# Substitutions in a helical minibinder against a bacterial phosphoribosyl-ATP diphosphatase

The binder covered a mostly helical surface of bacterial phosphoribosyl-ATP diphosphatase. One part of that surface was crowded with glutamates and aspartates around a tyrosine. The neighbouring part was more hydrophobic and had arginines and a short loop along its edge.

Target sequence: MSQIFKELEQMIAERQKQNEPRFYTCRLLTEGTLVERKVNEEAYELIEAAFKGQRGDILYEATDLIFHFLVLLRKYGISLEEIEKELRKRRKDHENR

Starting binder, 83 residues: ETSYEAFARKVLRRVRRAKSLSDALQILVDEADLFMKLEALAILSEGDDDAPERIRRARRELRKEYERLERRIREIFRERRAQ

Here is the predicted structure of the unmutated complex.
């Protein structure tokens, strides 16, 4: 399960190193608030697809949202591993009162 | 339904909201770039020996759909100007 998301994360990191404006991922990483706006837009597209009940569109938009979410995390130097650690920390804190 | 059909539906939905032909064509470019990246990732993750050939085939199919969508987008904006 997480292997393909880890591979996607690595592809984004490789694009970041390339830093070539002709690549969409590179523009997302470097242009002002582009990736932040795209995460918002893709979240709206997913919710709209959900209201319409079109499973194929839900899957497509969810995939697009995950991609942009990972690019946003990369822009701010946050990894999926750090997200997992945060969830585990919150669970532990809840258990320990 | 194929992922190309969902791709096309999303492009046309977003193009309908675009204010200019230039903006609409940029939507197509960006969506196609993302589509190909994710398609290549999916093919590579399967681990088959023929991945390079499958990627070339996918790129050809995307190019056909891209050209079809570009023509449709230009028609949409031409019709807007005629009204």
């Amino acid at each position: 399960m997480s292997q393909i998301f880890k591979e996607l994360e690595q592809m984004i990191a490789e694009r970041q190193k390339q830093n070539e404006p002709r690549f969409y991922t590179c523009r997302l990483l470097t242009e002002g608030t582009l990736v932040e706006r795209k995460v918002n837009e893709e979240a709206y597209e997913l919710i709209e697809a959900a209201f319409k009940g079109q499973r194929g569109d839900i899957l497509y938009e969810a995939t697009d949202l995950i991609f942009h979410f990972l690019v946003l995390l990369r822009k701010y130097g946050i990894s999926l591993e750090e997200i997992e650690k945060e969830l585990r920390k919150r669970r532990k804190d809840h258990e320990n009162r | 339904e194929t992922s190309y059909e969902a791709f096309a539906r999303k492009v046309l939905r977003r193009v309908r909201r675009a204010k200019s032909l230039s903006d609409a064509l940029q939507i197509l470019v960006d969506e196609a770039d993302l589509f190909m990246k994710l398609e290549a990732l999916a093919i590579l993750s399967e681990g088959d020996d023929d991945a390079p050939e499958r990627i070339r085939r996918a790129r050809r199919e995307l190019r056909k759909e891209y050209e079809r969508l570009e023509r449709r987008i230009r028609e949409i904006f031409r019709e807007r100007r005629a009204q």

The binder's first helix presented Arg9, Lys10, Arg13, Arg14 and Arg17 to the acidic region, and its Ala6 and Phe7 lay against the target's Tyr60. The second helix ran from the target's Tyr24 and Arg27, past Phe67, to Ile4, Leu8 and Met11.

All structures and binding outcomes here were computed, and none was checked by experiment. Each mutant was built on the best design at that point, the current lead, and compared with it.

## 1. D33W

D33W weakened predicted binding. Asp33, on the binder's second helix, had only grazed the target's Tyr24, and with tryptophan there the complex could not be modelled reliably. A large indole may have been hard to fit beside the target's loop, or the acid may have mattered more than its light contact suggested. The starting design remained the lead.

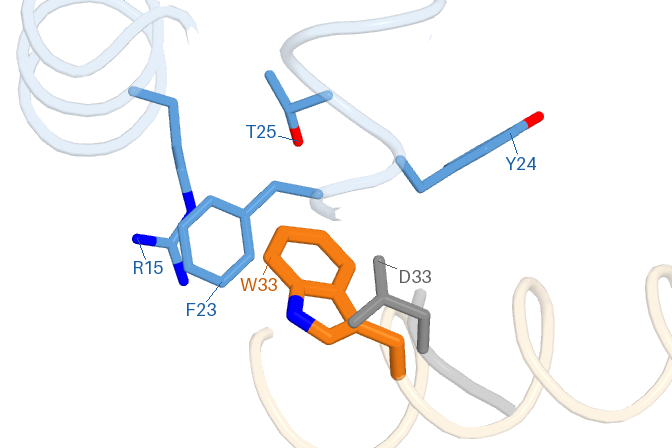
D33W near the target's Arg15, Phe23, Tyr24 and Thr25, with the old side chain in gray, the new one in orange and target residues in blue. The close-ups each come from a single predicted structure, whose polar contacts are dashed; the text counts only contacts that most of the models share.

## 2. R56E

R56E left predicted binding essentially unchanged. Position 56 was on the binder's third helix, where neither arginine nor glutamate made a lasting contact with the target. That probably explains why a full charge reversal had so little effect. The substitution was not kept.

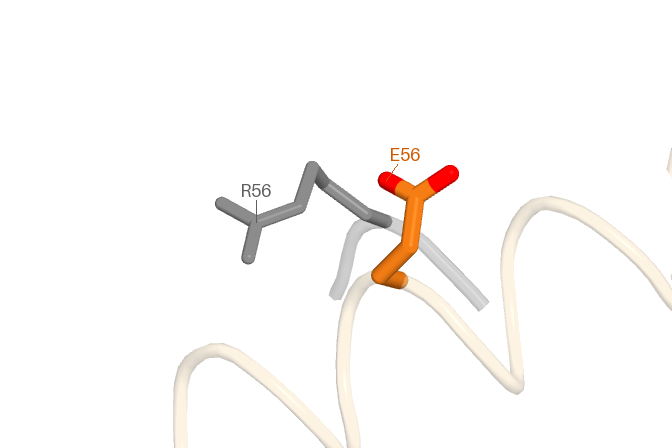
R56E, with no target residue near enough to be drawn.

## 3. L34A

With L34A, predicted binding was weaker. The binder's Leu34, in the second helix, had rested against the target's Phe67, whereas the alanine mutant had no dependable placement on the target. A methyl group presumably could not reach far enough to cover the aromatic ring, so a hydrophobic contact would have been lost. Leucine stayed.

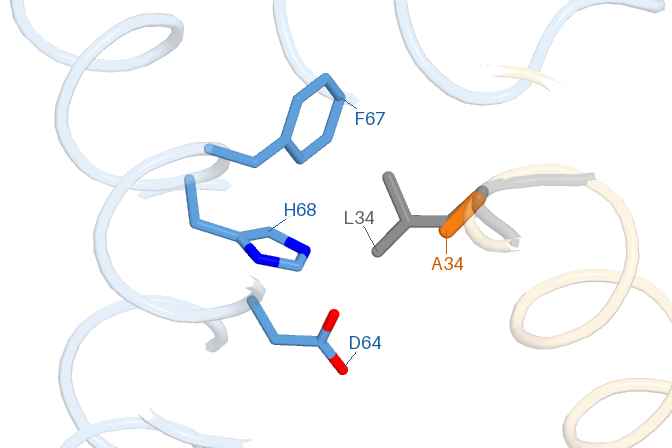
L34A laid onto the earlier design's pose, with the target's Asp64, Phe67 and His68.

## 4. L34F/K37R

The double mutant L34F/K37R was predicted to bind more weakly. In the lead, Leu34 met the target's Phe67, while Lys37, a turn along the same helix, touched the target's Met11 and sat close to the like charge of its Arg15. The mutant's binding mode was uncertain. Phenylalanine may have been too bulky or rigid, and arginine preserved the positive charge near Arg15, but the two effects could not be separated. Neither substitution was kept.

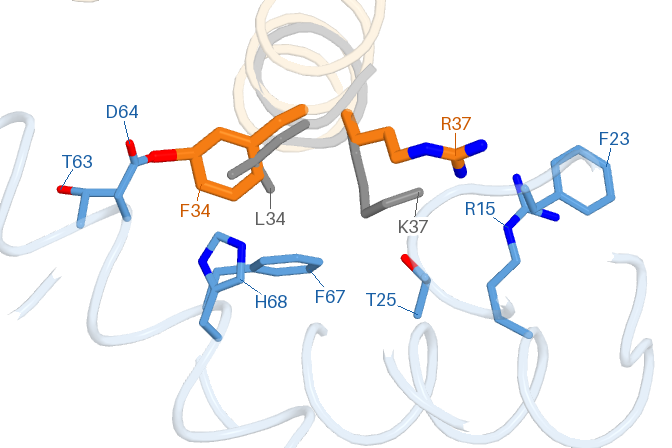
L34F/K37R with the target's Arg15, Phe23, Thr25, Thr63, Asp64, Phe67 and His68.

## 5. F7V

Predicted binding weakened with F7V. Phe7, on the binder's first helix, had leaned on the target's Tyr60, and no trustworthy arrangement emerged for the valine mutant. Valine is shorter, lacks a ring and is less comfortable in a helix, so it could have cost both the contact and some local stability. The lead kept phenylalanine.

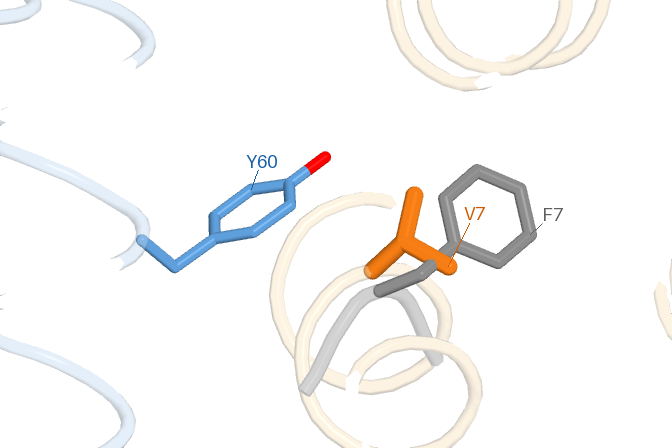
F7V beside the target's Tyr60.

## 6. A6L/S45H

A6L/S45H gave stronger predicted binding. On the binder's first helix, Ala6 had touched only the target's Tyr60, while leucine reached Gly56 as well. On the second helix, Ser45 had touched the target's Ile4, while histidine lay against Gln3, Ile4 and Glu7 and formed a hydrogen bond to Glu7.

Both substitutions put a larger side chain where there was apparently room for one. Leucine could cover the flat surface that a glycine leaves on a helix, and histidine offered both a ring and a hydrogen bond donor. Either or both could have produced the gain. This mutant became the current lead.

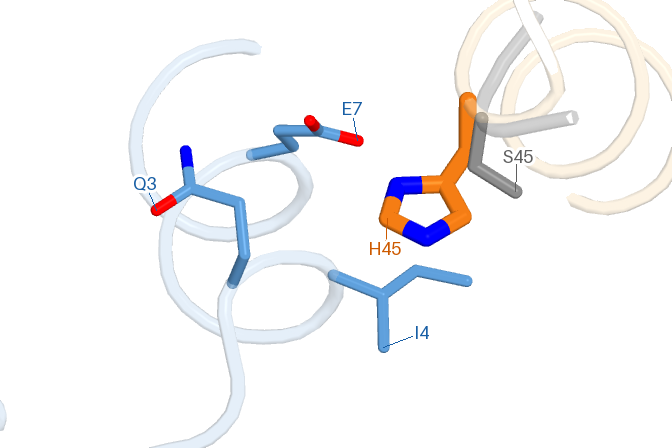
S45H with the target's Gln3, Ile4 and Glu7.

## 7. L41V

L41V was predicted to bind more weakly than the new lead. Leu41, on the binder's second helix, had nestled among the target's Ile4, Glu7, Leu8 and Met11. The valine mutant could not be positioned with confidence. Hydrophobicity alone was evidently not enough, perhaps because valine branches next to the backbone and lacks leucine's reach. It was discarded.

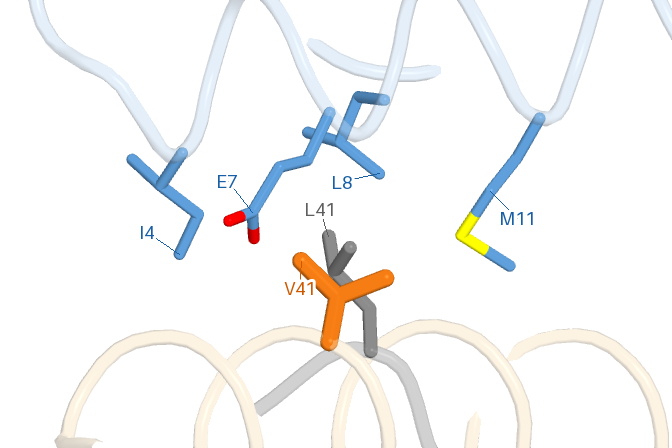
L41V among the target's Ile4, Glu7, Leu8 and Met11.

## 8. E31Q

Predicted binding grew stronger with E31Q. Glu31, on the binder's second helix, had placed a negative charge close to the target's Glu42 and Asp64. Glutamine, nearly the same shape but neutral, only brushed those residues. The likely benefit was relief of repulsion, since no substantial new contact appeared at this position. E31Q joined A6L/S45H in the current lead.

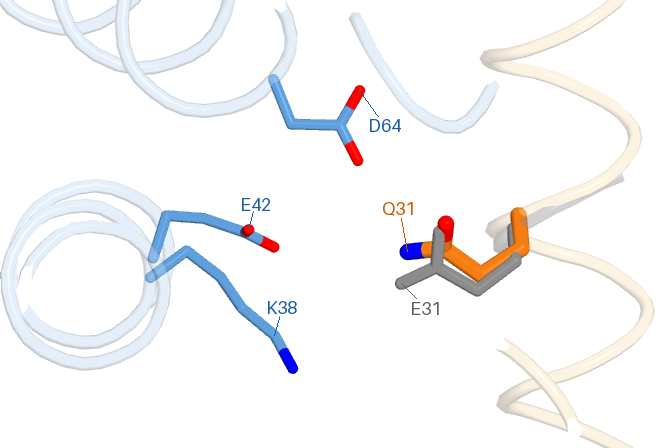
E31Q near the target's Lys38, Glu42 and Asp64.

## 9. F77M

F77M made predicted binding much weaker. Phe77 belonged to the binder's third helix and had no persistent contact with the target, yet the methionine mutant gave no reliable complex. The interface contacts did not explain this. One possibility is that the ring helped hold the binder's own helices together. Phenylalanine was retained.

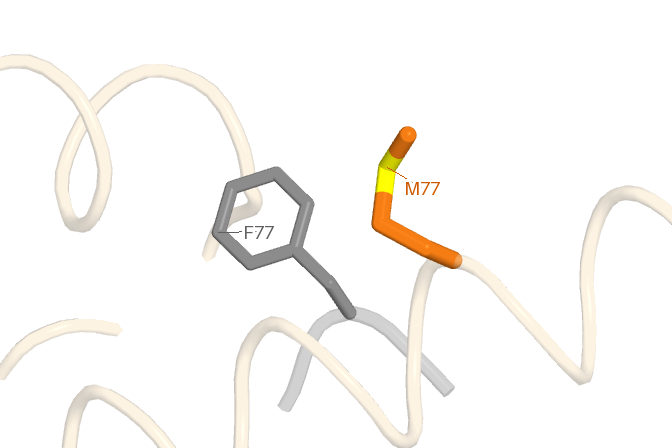
F77M laid onto the earlier design's pose, with no target residue close enough to show.

## 10. D30Y/L41S

For D30Y/L41S, predicted binding was far weaker. The binder's Asp30 had lain against the target's Tyr24 and formed a salt bridge with Arg27, and Leu41 had occupied the patch around the target's Leu8. The mutant's position on the target was unresolved.

Tyrosine removed the charge needed for the salt bridge, and serine put a small polar group at a mostly hydrophobic site. The L41V result made position 41 a plausible contributor, but the share due to D30Y was unknown. Both were dropped.

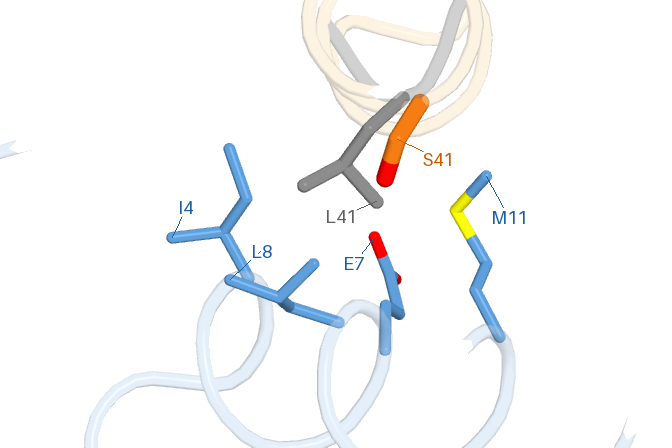
L41S laid onto the earlier design's pose, with the target's Ile4, Glu7, Leu8 and Met11.

## 11. K10H

K10H sharply weakened predicted binding. From the binder's first helix, Lys10 had formed salt bridges with the target's Glu42, Glu61 and Asp64 while lying along Tyr60 and Glu61. With histidine, no convincing bound structure was obtained. Histidine is shorter and mostly uncharged at neutral pH, so it probably could neither reach nor balance that cluster of carboxylates. The lead was unchanged.

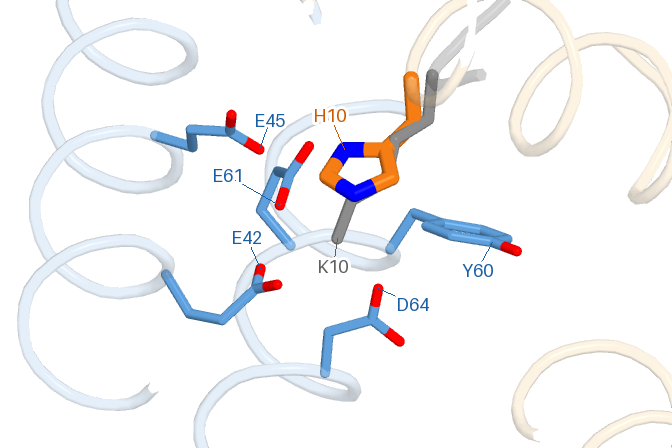
K10H laid onto the earlier design's pose, with the target's Glu42, Glu45, Tyr60, Glu61 and Asp64.

## 12. D33Y/F35W

Much weaker binding was predicted for D33Y/F35W. In the current lead, the binder's Asp33 sat against the target's Tyr24 and hydrogen bonded to its backbone, while Phe35, also on the second helix, made only glancing contact with the target's Tyr60. The mutant could not be placed reliably.

Tyrosine may have disrupted the backbone hydrogen bond, which would agree with the earlier loss from an aromatic at position 33. Tryptophan at 35 could also have crowded its neighbours, so neither could be singled out. The pair was not carried forward.

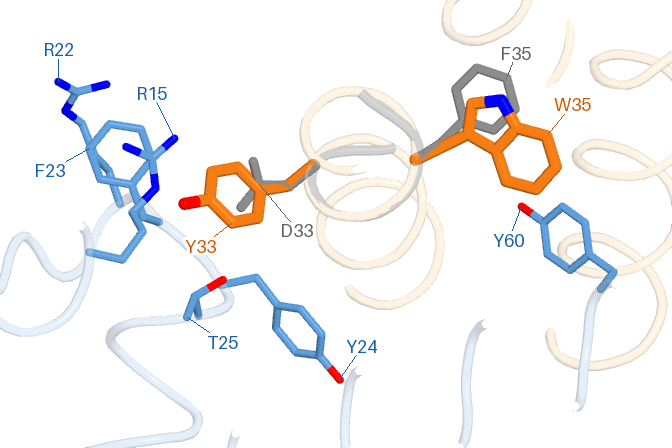
D33Y/F35W laid onto the earlier design's pose, with the target's Arg15, Arg22, Phe23, Tyr24, Thr25 and Tyr60.

## 13. R17Y/F35L

R17Y/F35L led to far weaker predicted binding. Arg17, on the binder's first helix, had paired with the target's Glu45, and Phe35 had just reached Tyr60. How the mutant would sit on the target remained unclear. Tyrosine could not supply the charge for the salt bridge, and leucine may have altered packing within the binder. Both double mutants involving position 35 had fared badly, but Phe35 was never changed alone, so its importance stayed open. The lead stood.

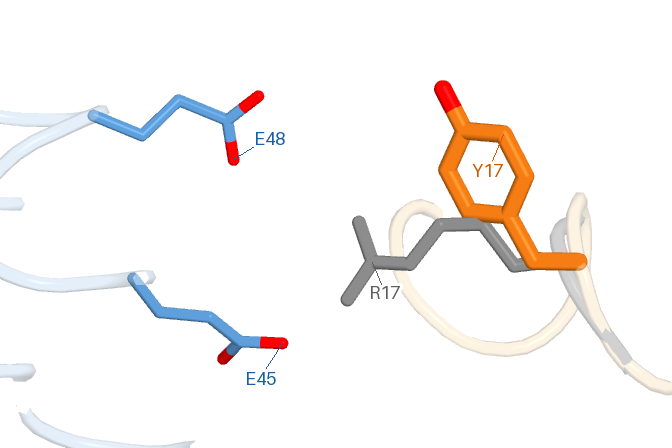
R17Y laid onto the earlier design's pose, with the target's Glu45 and Glu48.

## 14. F7W

With F7W, the binder was predicted to bind more weakly. Tryptophan still lay against the target's Tyr60, as phenylalanine had, so the contacts offered no clear explanation. Taken with F7V, the result suggested a preference for phenylalanine's size and shape, since both a smaller and a larger side chain did worse. Phe7 remained.

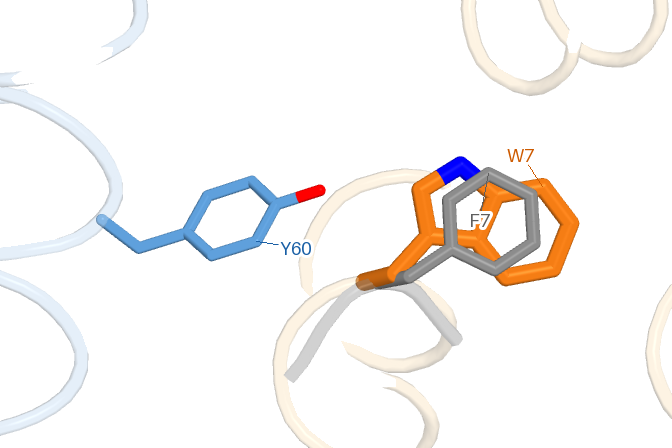
F7W beside the target's Tyr60.

## 15. R13K

R13K resulted in weaker predicted binding. Arg13, on the binder's first helix, had formed a salt bridge with the target's Glu61. Lysine paired with Glu48 instead, which brought it near the like charge of the target's Lys52. The binder's Arg14 also stopped resting against the target's Glu41.

The charge was conserved, but the partner changed. Arginine's longer reach and broad guanidinium group may have been what held it on Glu61. The substitution was set aside.

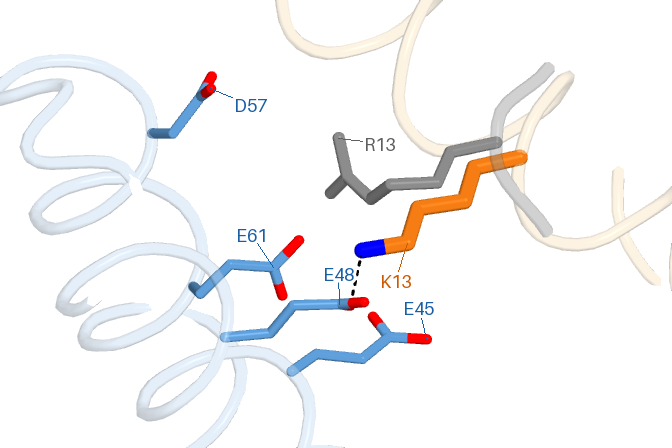
R13K with the target's Glu45, Glu48, Asp57 and Glu61.

## 16. K10I

Predicted binding was much weaker with K10I. In place of the lysine that bridged the target's Glu42, Glu61 and Asp64, the binder had a short hydrophobic side chain, and the modelled complex was unreliable. Isoleucine might have mimicked some of lysine's contact with Tyr60, but it offered the carboxylates nothing. Together with K10H, this pointed to a need for a long, positively charged side chain. Lys10 was kept.

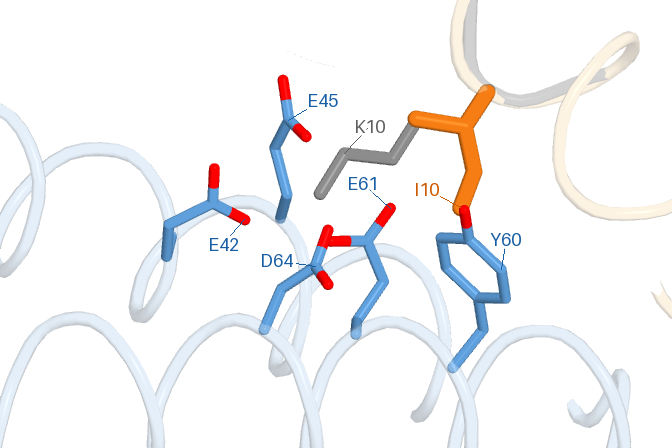
K10I laid onto the earlier design's pose, with the target's Glu42, Glu45, Tyr60, Glu61 and Asp64.

## 17. K37D

K37D made predicted binding much stronger. Lys37, on the binder's second helix, had touched the target's Met11 while sitting near the positive charge of Arg15. Aspartate kept the Met11 contact and formed a salt bridge with Arg15.

Nearby, the binder's Leu34 gained a contact with the target's Tyr24, while Leu38 lost Leu8 and Leu41 lost Ile4 and Met11. Turning repulsion into attraction apparently outweighed those packing losses. The earlier arginine at position 37 could not have offered this benefit, although it was only tested alongside L34F. The K37D mutant became the lead.

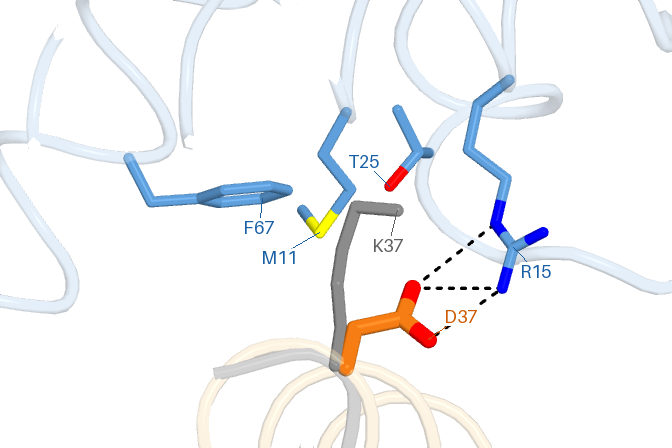
K37D with the target's Met11, Arg15, Thr25 and Phe67.

## The final design

The best design overall was A6L/E31Q/K37D/S45H. Its interface was modelled with confidence, and its predicted binding was much stronger than that of the starting design.

Final sequence: ETSYELFARKVLRRVRRAKSLSDALQILVDQADLFMDLEALAILHEGDDDAPERIRRARRELRKEYERLERRIREIFRERRAQ

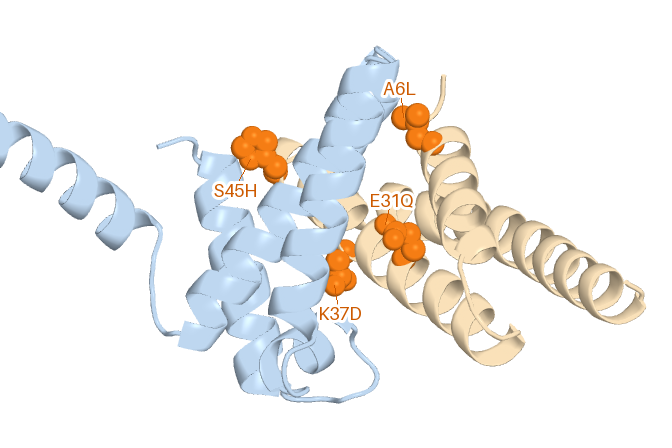
The whole final complex, with the target in pale blue, the binder in pale orange and the side chains that differ from the start as orange spheres.

## What this target wanted from a binder

Above all, the predictions favored charges matched to each part of the surface. The acidic region suited long, basic side chains on the binder's first helix, especially Lys10 against the target's Glu42, Glu61 and Asp64, and arginine rather than lysine at 13, facing Glu45 and Glu61. The binder's Arg9, Arg14 and Arg17 added salt bridges but were never tested alone. Neutral glutamine was preferred to glutamate at 31, next to the same acids.

The target's basic edge called for the opposite charge, most clearly the binder's Asp37 against Arg15. In the final model, the binder's Asp30 also paired with the target's Arg27, and Asp33 hydrogen bonded to the backbone of Tyr24.

For packing, the predictions favored leucine at binder position 34 against the target's Phe67 and Tyr24, and at 41 against Glu7 and Leu8. Leu6 near the target's Tyr60 and His45 near its Glu7 were favorable as a pair. Phenylalanine was preferred at 7 and 77, although neither made a steady target contact in the final model.

The changes to avoid, on these predictions, were shortening Leu34 or Leu41, putting a large aromatic at 33, removing the charge at 10, and leaving like charges facing each other at 31 or 37.